Scientist: The target is RNA polymerase subunit sigma-24 from Sphingobacteriaceae.

Target sequence: MNTETAIQRQADRTLVSQILKRDPHAFRKLIVDHEKLVAHLVYKMIPVAADHRDIIQDVYIKVHNNLRQFRFQSKLSTWIGQITYNTCLHYLQKKRPILMEDFFENADSSYTDYKMVHTATNETENRLFARELSQTIALAVAQLSALYQTLIGLHYQQELSLQEISEITQLPEGTIKSYLFRARKQLKDILLKSQKREEL

Starting minibinder sequence: SVKDMTPEETEKLIEEKAKALKRLMTKSYNGKYPDLVEKYSSAALAEMQEALKKGEITDDVINDLLAKNLFSFARAVNKARQ

A model of the two together, with the target as the first chain:
């Protein structure tokens, strides 16, 4: 265990202790610290936007109710990621079973919703002022399957290692490496295709 | 595939890939962030050159290093604008 991991594990122990002692700000700090990871998983795994808020609430209820059982054998973020990932899978299995099949079985399938995205007026206005590359990346990622979008975001946006992603998803590291290889290739092709046209 | 290429051919390829990344970054903001563009395009090239020296260069390593630096650049620009 390196020094950075030991510092993180001590910070996790302190935060959990504060929550269990009912410090009035501690659970809010847990939410703020993990909201990007939780939102990423829910938004990418669950295509029905109307369900996102309720699923996120359910995640934090489960985190709160199970926090005493957390044994610090992983980072707190990894444990919360596991709860989030499993909550999303349970939703797909029970309430949207056809979407569960699509999440894994169509991993290599390209899917694009360009027509719906390109009609959004707010995106056109925002291109001129600062978020054009982030939006270009988001549009390219959105063409990938939901599984590939999830993994790309975990690795490059959340900066998680293959081991951390494996702990969250319970997929073998070799499987995750193979998925990321294919996702990177698709993403590269999408991004570089527009560059070649502009060189005309 | 880089595995079928000489080290000299591979060096030309990674230089071309770093230039393509630099063009994408530059064009996205009309040249407004030249120091960040240089930082992350140069980092991508340097990392690919190091992998080539170690005999660890593959198509996958190239794509990973390009993606890593592209995402890092986008975050850096967003922070600079906040």
């Amino acid at each position: 265990m390196n020094t950075e991991t030991a510092i993180q594990r001590q910070a996790d122990r302190t935060l959990v202790s504060q929550i269990l002692k009912r410090d009035p700000h501690a659970f809010r700090k847990l939410i703020v610290d993990h909201e990007k990871l939780v939102a990423h998983l829910v938004y990418k795994m669950i295509p029905v936007a109307a369900d996102h808020r309720d699923i996120i609430q359910d995640v934090y209820i489960k985190v709160h109710n199970n926090l005493r059982q957390f044994r610090f054998q992983s980072k707190l973020s990894t444990w919360i990621g596991q709860i989030t990932y499993n909550t999303c899978l349970h939703y797909l299995q029970k309430k949207r079973p056809i979407l569960m099949e699509d999440f894994f079985e169509n991993a290599d399938s390209s899917y694009t919703d360009y027509k719906m995205v390109h009609t959004a007026t707010n995106e056109t206005e925002n291109r001129l002022f600062a978020r054009e590359l982030s939006q270009t990346i988001a549009l390219a990622v959105a063409q990938l399957s939901a599984l590939y979008q999830t993994l790309i975001g975990l690795h490059y946006q959340q900066e998680l290692s293959l081991q951390e992603i494996s702990e969250i998803t319970q997929l073998p590291e070799g499987t995750i490496k193979s998925y990321l290889f294919r996702a990177r290739k698709q993403l590269k092709d999408i991004l570089l295709k527009s560059q070649k046209r502009e060189e005309l | 595939s880089v595995k079928d290429m000489t080290p000299e051919e591979t060096e030309k390829l990674i230089e071309e890939k770093a230039k393509a990344l630099k063009r994408l970054m530059t064009k996205s903001y009309n040249g407004k962030y030249p120091d960040l563009v240089e930082k992350y395009s140069s980092a991508a090239l340097a990392e690919m050159q190091e992998a080539l020296k170690k005999g660890e260069i593959t198509d996958d390593v190239i794509n990973d290093l390009l993606a890593k630096n592209l995402f890092s650049f986008a975050r850096a620009v967003n922070k600079a604008r906040q």

All structures and binding outcomes here are computer predictions, not measurements.

How does the first trial, R23M/L24E, fare?

Colleague: It is a far poorer predicted binder than the start, which remains the working design. In binder helix 1, Arg23 and Leu24 only graze target Gln195, with Leu24 also brushing target Leu133. The variant has no reliable bound structure. A charge in place of leucine may be unwelcome beside a hydrophobic surface, but the two mutations cannot be judged separately.

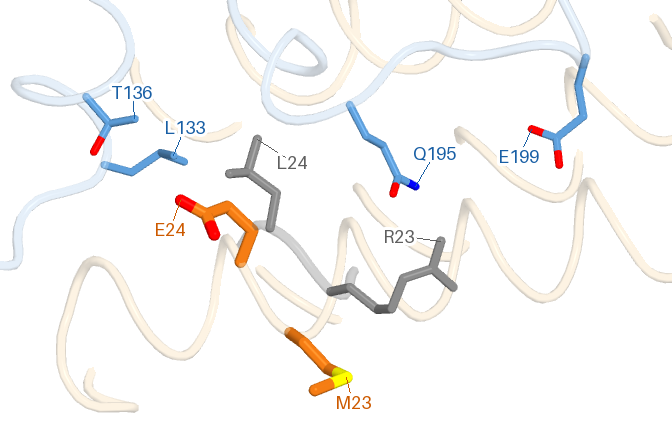
R23M/L24E is shown near target Leu133 and Gln195, with old side chains in gray, new ones in orange and target residues in blue. These views use one predicted model apiece and draw its polar contacts as dashes; the discussion ignores those that don't recur across predictions.

Scientist: What about N78W, in helix 3?

Colleague: That also makes a much poorer predicted binder. Binder Asn78 lightly touches target Ser134, and with tryptophan the binder cannot be placed with confidence. The large ring may not fit there, though so slight a contact explains little.

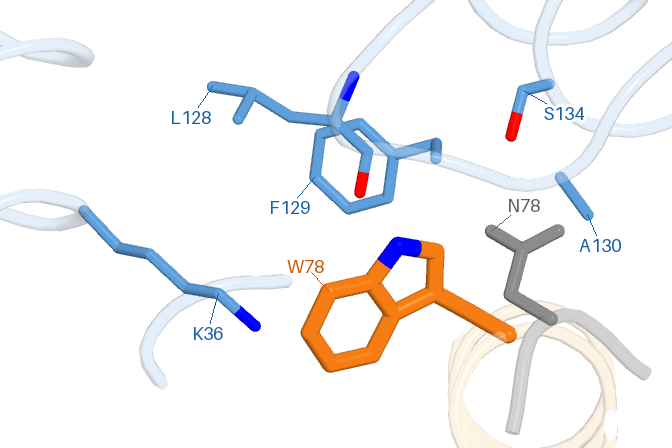
N78W is shown with target Phe129, Ala130 and Ser134.

Scientist: And Q49E/A67I?

Colleague: This is a far better predicted binder, and it becomes the working design. Binder position 49, in helix 2, makes no lasting target contact with either residue. In helix 3, Ala67 rested against target Tyr156 alone, whereas Ile67 also reaches target Arg184 and Leu187. The larger hydrophobic side chain probably fills space that alanine left empty, although no variant tests it without Q49E.

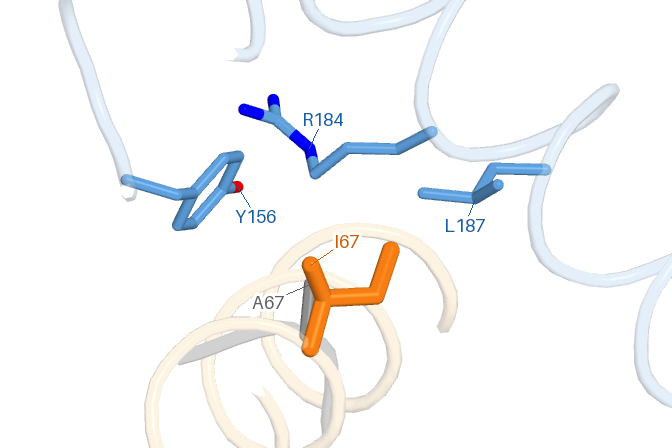
A67I is shown with target Tyr156, Arg184 and Leu187.

Scientist: What does I67P do at that same position?

Colleague: It gives a far poorer predicted binder, so Ile67 stays. Proline still meets target Tyr156 and Arg184 but no longer reaches Leu187. It also lacks the backbone NH needed for a helical hydrogen bond, so it may distort helix 3.

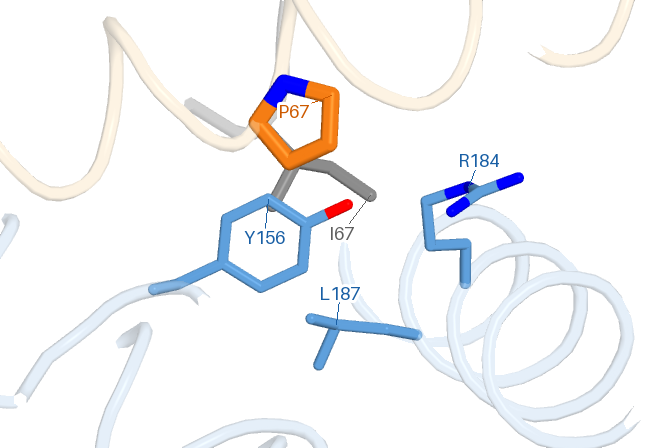
I67P is shown with target Tyr156, Arg184 and Leu187.

Scientist: How about R75M, further along that helix?

Colleague: The result is a much poorer predicted binder than the working design. Binder Arg75 donates a hydrogen bond to the backbone of target Tyr156 and forms a salt bridge with target Glu159. Methionine can do neither, and only skims target Tyr156 and Gln157. The salt bridge from binder Asp60 to target Arg184 disappears too. These polar losses are the likely cost.

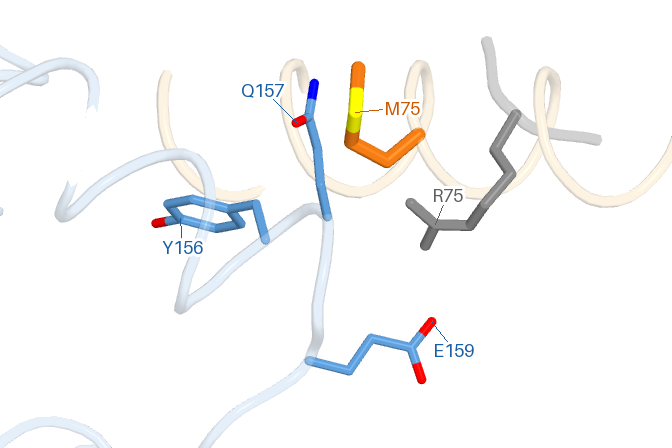
R75M is shown with target Tyr156, Gln157 and Glu159.

Scientist: What happens with D64S?

Colleague: Serine there makes a far poorer predicted binder. Asp64, in binder helix 3, lies against target Tyr156 and Arg184, hydrogen bonding to the first and forming a salt bridge with the second. Ser64 keeps the hydrogen bond and still touches Arg184, but loses the charge pairing and the packing against Tyr156. The hydrogen bond alone is apparently not enough.

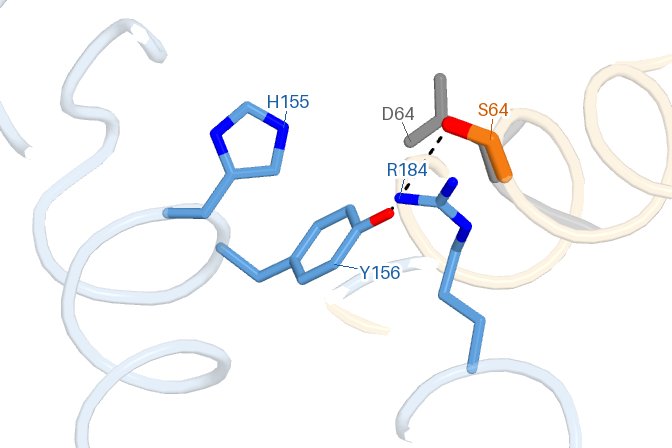
D64S is shown with target His155, Tyr156 and Arg184.

Scientist: And changing both positions, with D64G/R75Q?

Colleague: It is a poorer predicted binder, and neither mutation is kept. Both salt bridges and both hydrogen bonds go, leaving Gly64 in faint contact with target Tyr156 and Arg184, and Gln75 with target Gln157. Yet the drop is smaller than for D64S or R75M alone, which the contacts do not explain.

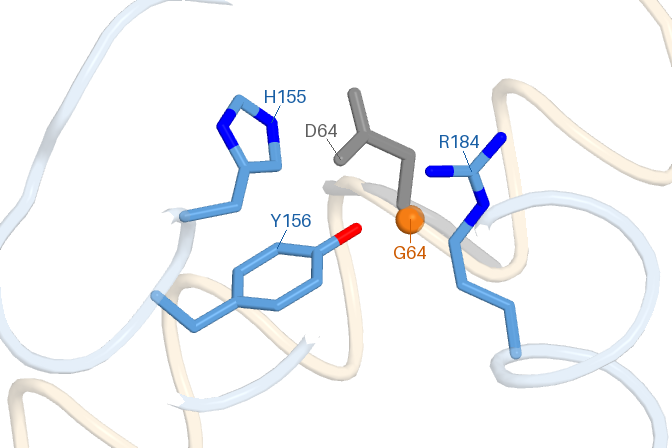
D64G is shown with target His155, Tyr156 and Arg184.

Scientist: Where does D64L/F71Y land?

Colleague: It comes out a far poorer predicted binder, with no dependable model of the complex. Leucine cannot make the polar contacts of binder Asp64. Phe71, also in helix 3, sits among target Ile137, Tyr156, Gln157 and Leu187, a largely hydrophobic site where an added hydroxyl could be costly to bury. Either mutation, or both, could be responsible.

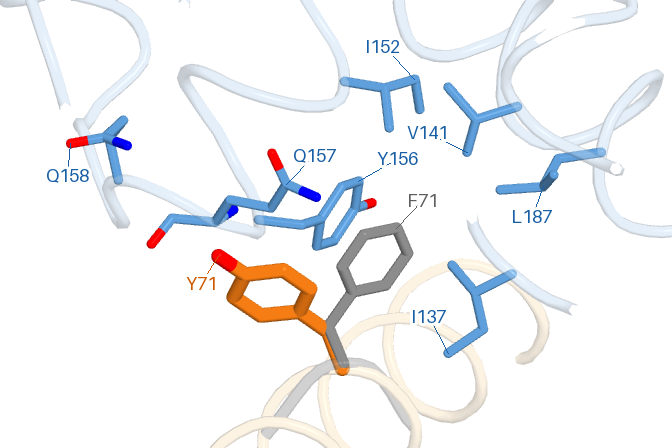
F71Y is shown with the variant laid onto the earlier design's pose, among target Ile137, Tyr156, Gln157 and Leu187.

Scientist: What of N63S?

Colleague: Predicted binding is about the same, and the working design keeps Asn63. This helix 3 residue only brushes target Arg184 and Lys188, and serine still brushes Arg184, so there seems little to lose. New contacts elsewhere, including a hydrogen bond from binder Asp64 to target His155, bring no clear benefit.

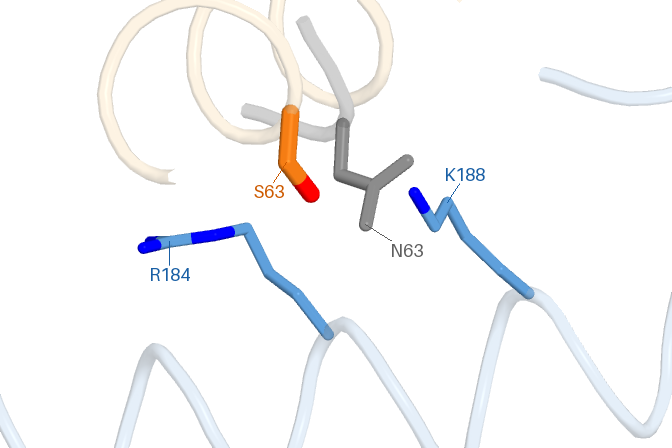
N63S is shown with target Arg184 and Lys188.

Scientist: How does the trial with K68W go?

Colleague: It is neither a better nor a poorer predicted binder, so Lys68 stays. That helix 3 lysine leans on target Tyr156, and tryptophan extends the contact to target His155 and Glu159. Meanwhile binder Asp64 stops packing against Tyr156, which may offset the added surface.

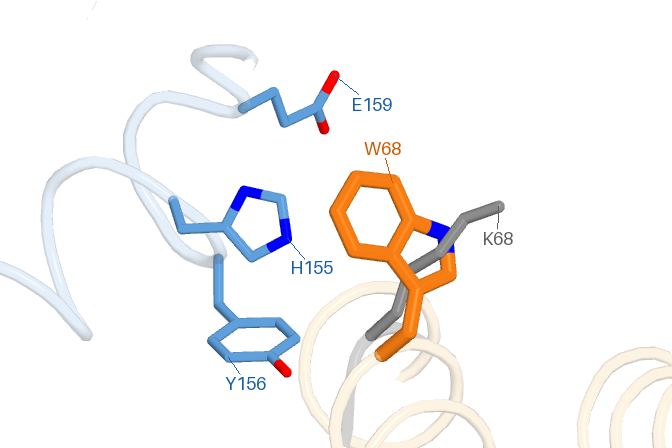
K68W is shown with target His155, Tyr156 and Glu159.

Scientist: And D60M, near the start of helix 3?

Colleague: That variant is a far poorer predicted binder. Binder Asp60 lies against target Phe181 and forms a salt bridge with target Arg184. Methionine keeps the Phe181 contact and adds target Lys177, but cannot pair with the arginine. Binder Lys17 also comes close to the like charge of target Lys188. The negative charge at position 60 appears to matter more than extra packing.

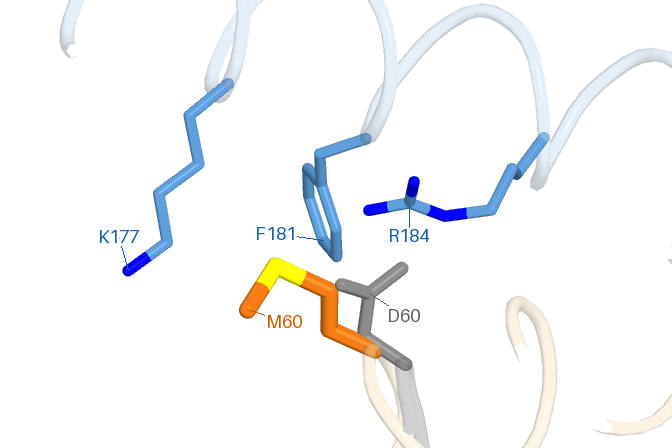
D60M is shown with target Lys177, Phe181 and Arg184.

Scientist: What does K68Y give?

Colleague: A comparable predicted binder, which is not carried forward. Tyrosine rests on target Tyr156 as lysine did, and binder Asp64 again loses its packing there. Position 68 seems to tolerate aromatic rings without profiting from them.

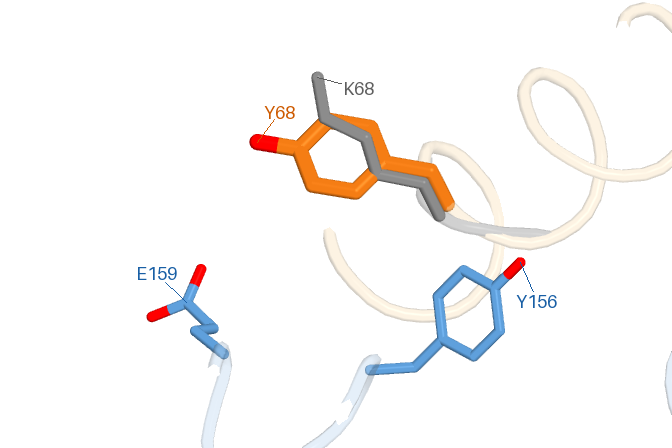
K68Y is shown with target Tyr156 and Glu159.

Scientist: How does D64A/I67Y compare?

Colleague: It is a much poorer predicted binder, and its placement on the target is uncertain. Alanine removes the carboxylate that engaged target Tyr156 and Arg184. Tyrosine may be too bulky for the space binder Ile67 occupies between those residues and target Leu187. Since changing Asp64 alone can be very costly, the tyrosine's share is unknown.

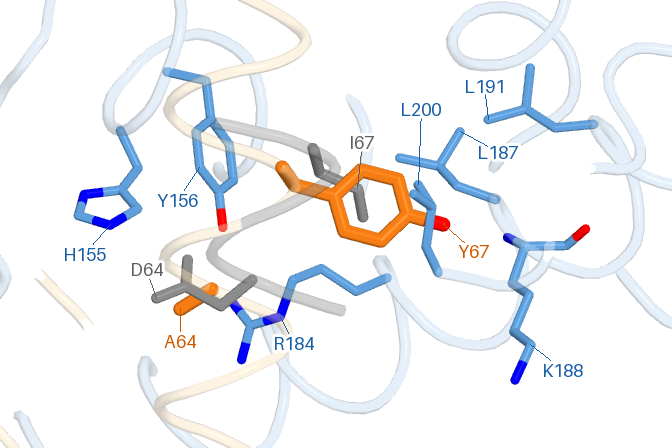
D64A/I67Y is shown with target Tyr156, Arg184, Leu187 and Lys188.

Scientist: What about Y29S/I67Q?

Colleague: Together they make a far poorer predicted binder, without a trustworthy bound pose. Tyr29, in binder helix 1, lies against target Glu132 and Leu133 and hydrogen bonds to the Leu133 backbone. Serine is probably too short to do the same, while Gln67 would put a polar amide beside target Leu187. This trial cannot separate the two effects.

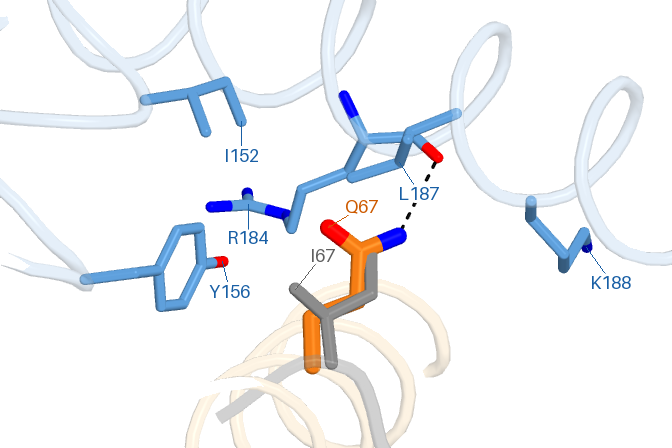
I67Q is shown with target Tyr156, Arg184 and Leu187.

Scientist: And D60V/K68I?

Colleague: This pair is a far poorer predicted binder too, and no convincing complex emerges. Valine cannot replace the salt bridge from binder Asp60 to target Arg184, which fits the D60M result. Isoleucine in place of the lysine on target Tyr156 may also contribute, as it is not tested alone.

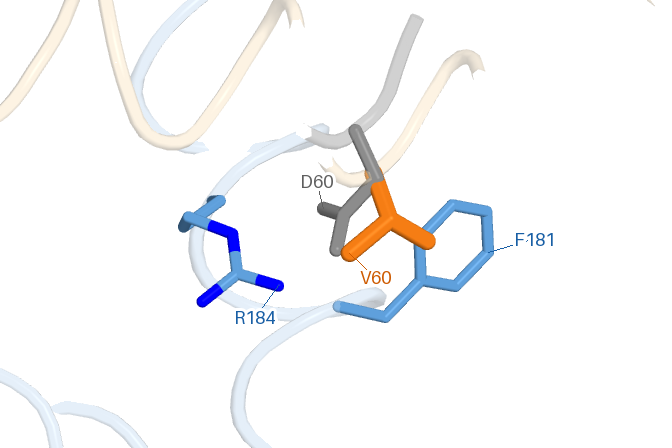
D60V is shown with target Phe181 and Arg184.

Scientist: What does K17D do, in helix 1?

Colleague: It yields a better predicted binder and joins Q49E/A67I in the working design. Binder Lys17 had no stable target contact, and in some earlier variants it sat near the like charge of target Lys188. Asp17 forms a salt bridge with that lysine, plausibly turning a potential repulsion into an attraction. The pose also shifts, bringing binder Ala20 onto target Leu192 and binder Leu24 onto target Leu191 and Gln195, while binder Tyr29 leaves target Leu133. That repacking may be part of the gain.

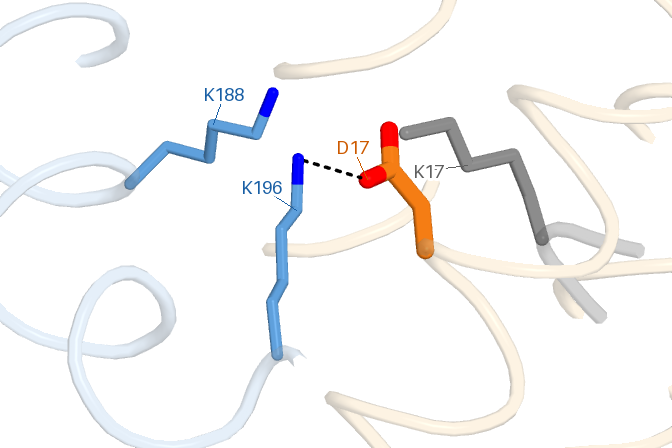
K17D is shown with target Lys188 and Lys196.

Scientist: And S28Q, in the same helix?

Colleague: Predicted binding is essentially unchanged, so Ser28 stays. The serine touches target Ile137, whereas glutamine lies against target Ser134 and Thr136 and hydrogen bonds to Ser134. It looks like an even trade of contacts.

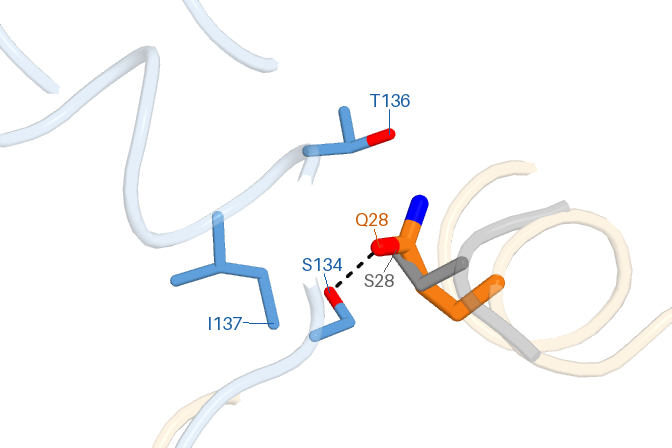
S28Q is shown with target Ser134, Thr136 and Ile137.

Scientist: Which design is best overall?

Colleague: The one carrying K17D/Q49E/A67I. It is a far better predicted binder than the start, and its interface is modelled with confidence.

Its sequence is: SVKDMTPEETEKLIEEDAKALKRLMTKSYNGKYPDLVEKYSSAALAEMEEALKKGEITDDVINDLLIKNLFSFARAVNKARQ

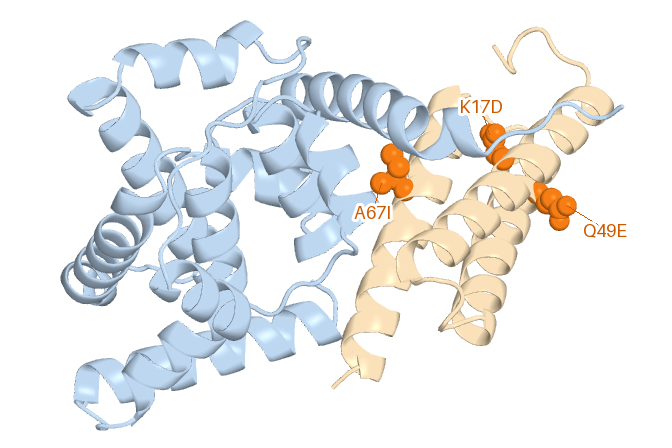
The whole final complex is shown with the target in pale blue, the binder in pale orange and the side chains of K17D/Q49E/A67I as orange spheres.

Scientist: So what does this target want from a binder?

Colleague: The predictions favor a hydrophobic center on helix 3, flanked by charges that complement the target. At binder position 67, they favor a medium-sized aliphatic side chain, here isoleucine, reaching target Tyr156, Arg184 and Leu187. Binder Leu70 and Phe71 extend that surface, though neither is tested alone.

On one side, they favor aspartates at binder positions 60 and 64, around target Arg184. In the final model Asp60 holds the salt bridge, while Asp64 packs against the arginine and hydrogen bonds to target Tyr156. On the other side, they favor binder Arg75, which engages target Glu159 and the Tyr156 backbone. Helix 1 does better with an acidic residue at position 17, facing target Lys188, and its Leu24 lies on target Leu191 and Leu192.

Binder positions 28, 63 and 68 accept the single mutations tried, but added contacts there bring no predicted gain. The predictions argue against removing the charge at binder position 60, 64 or 75, against proline at 67 and against tryptophan at 78. Tyrosine or glutamine at 67, tyrosine at 71 and glutamate at 24 also look risky, though each appears only alongside another mutation.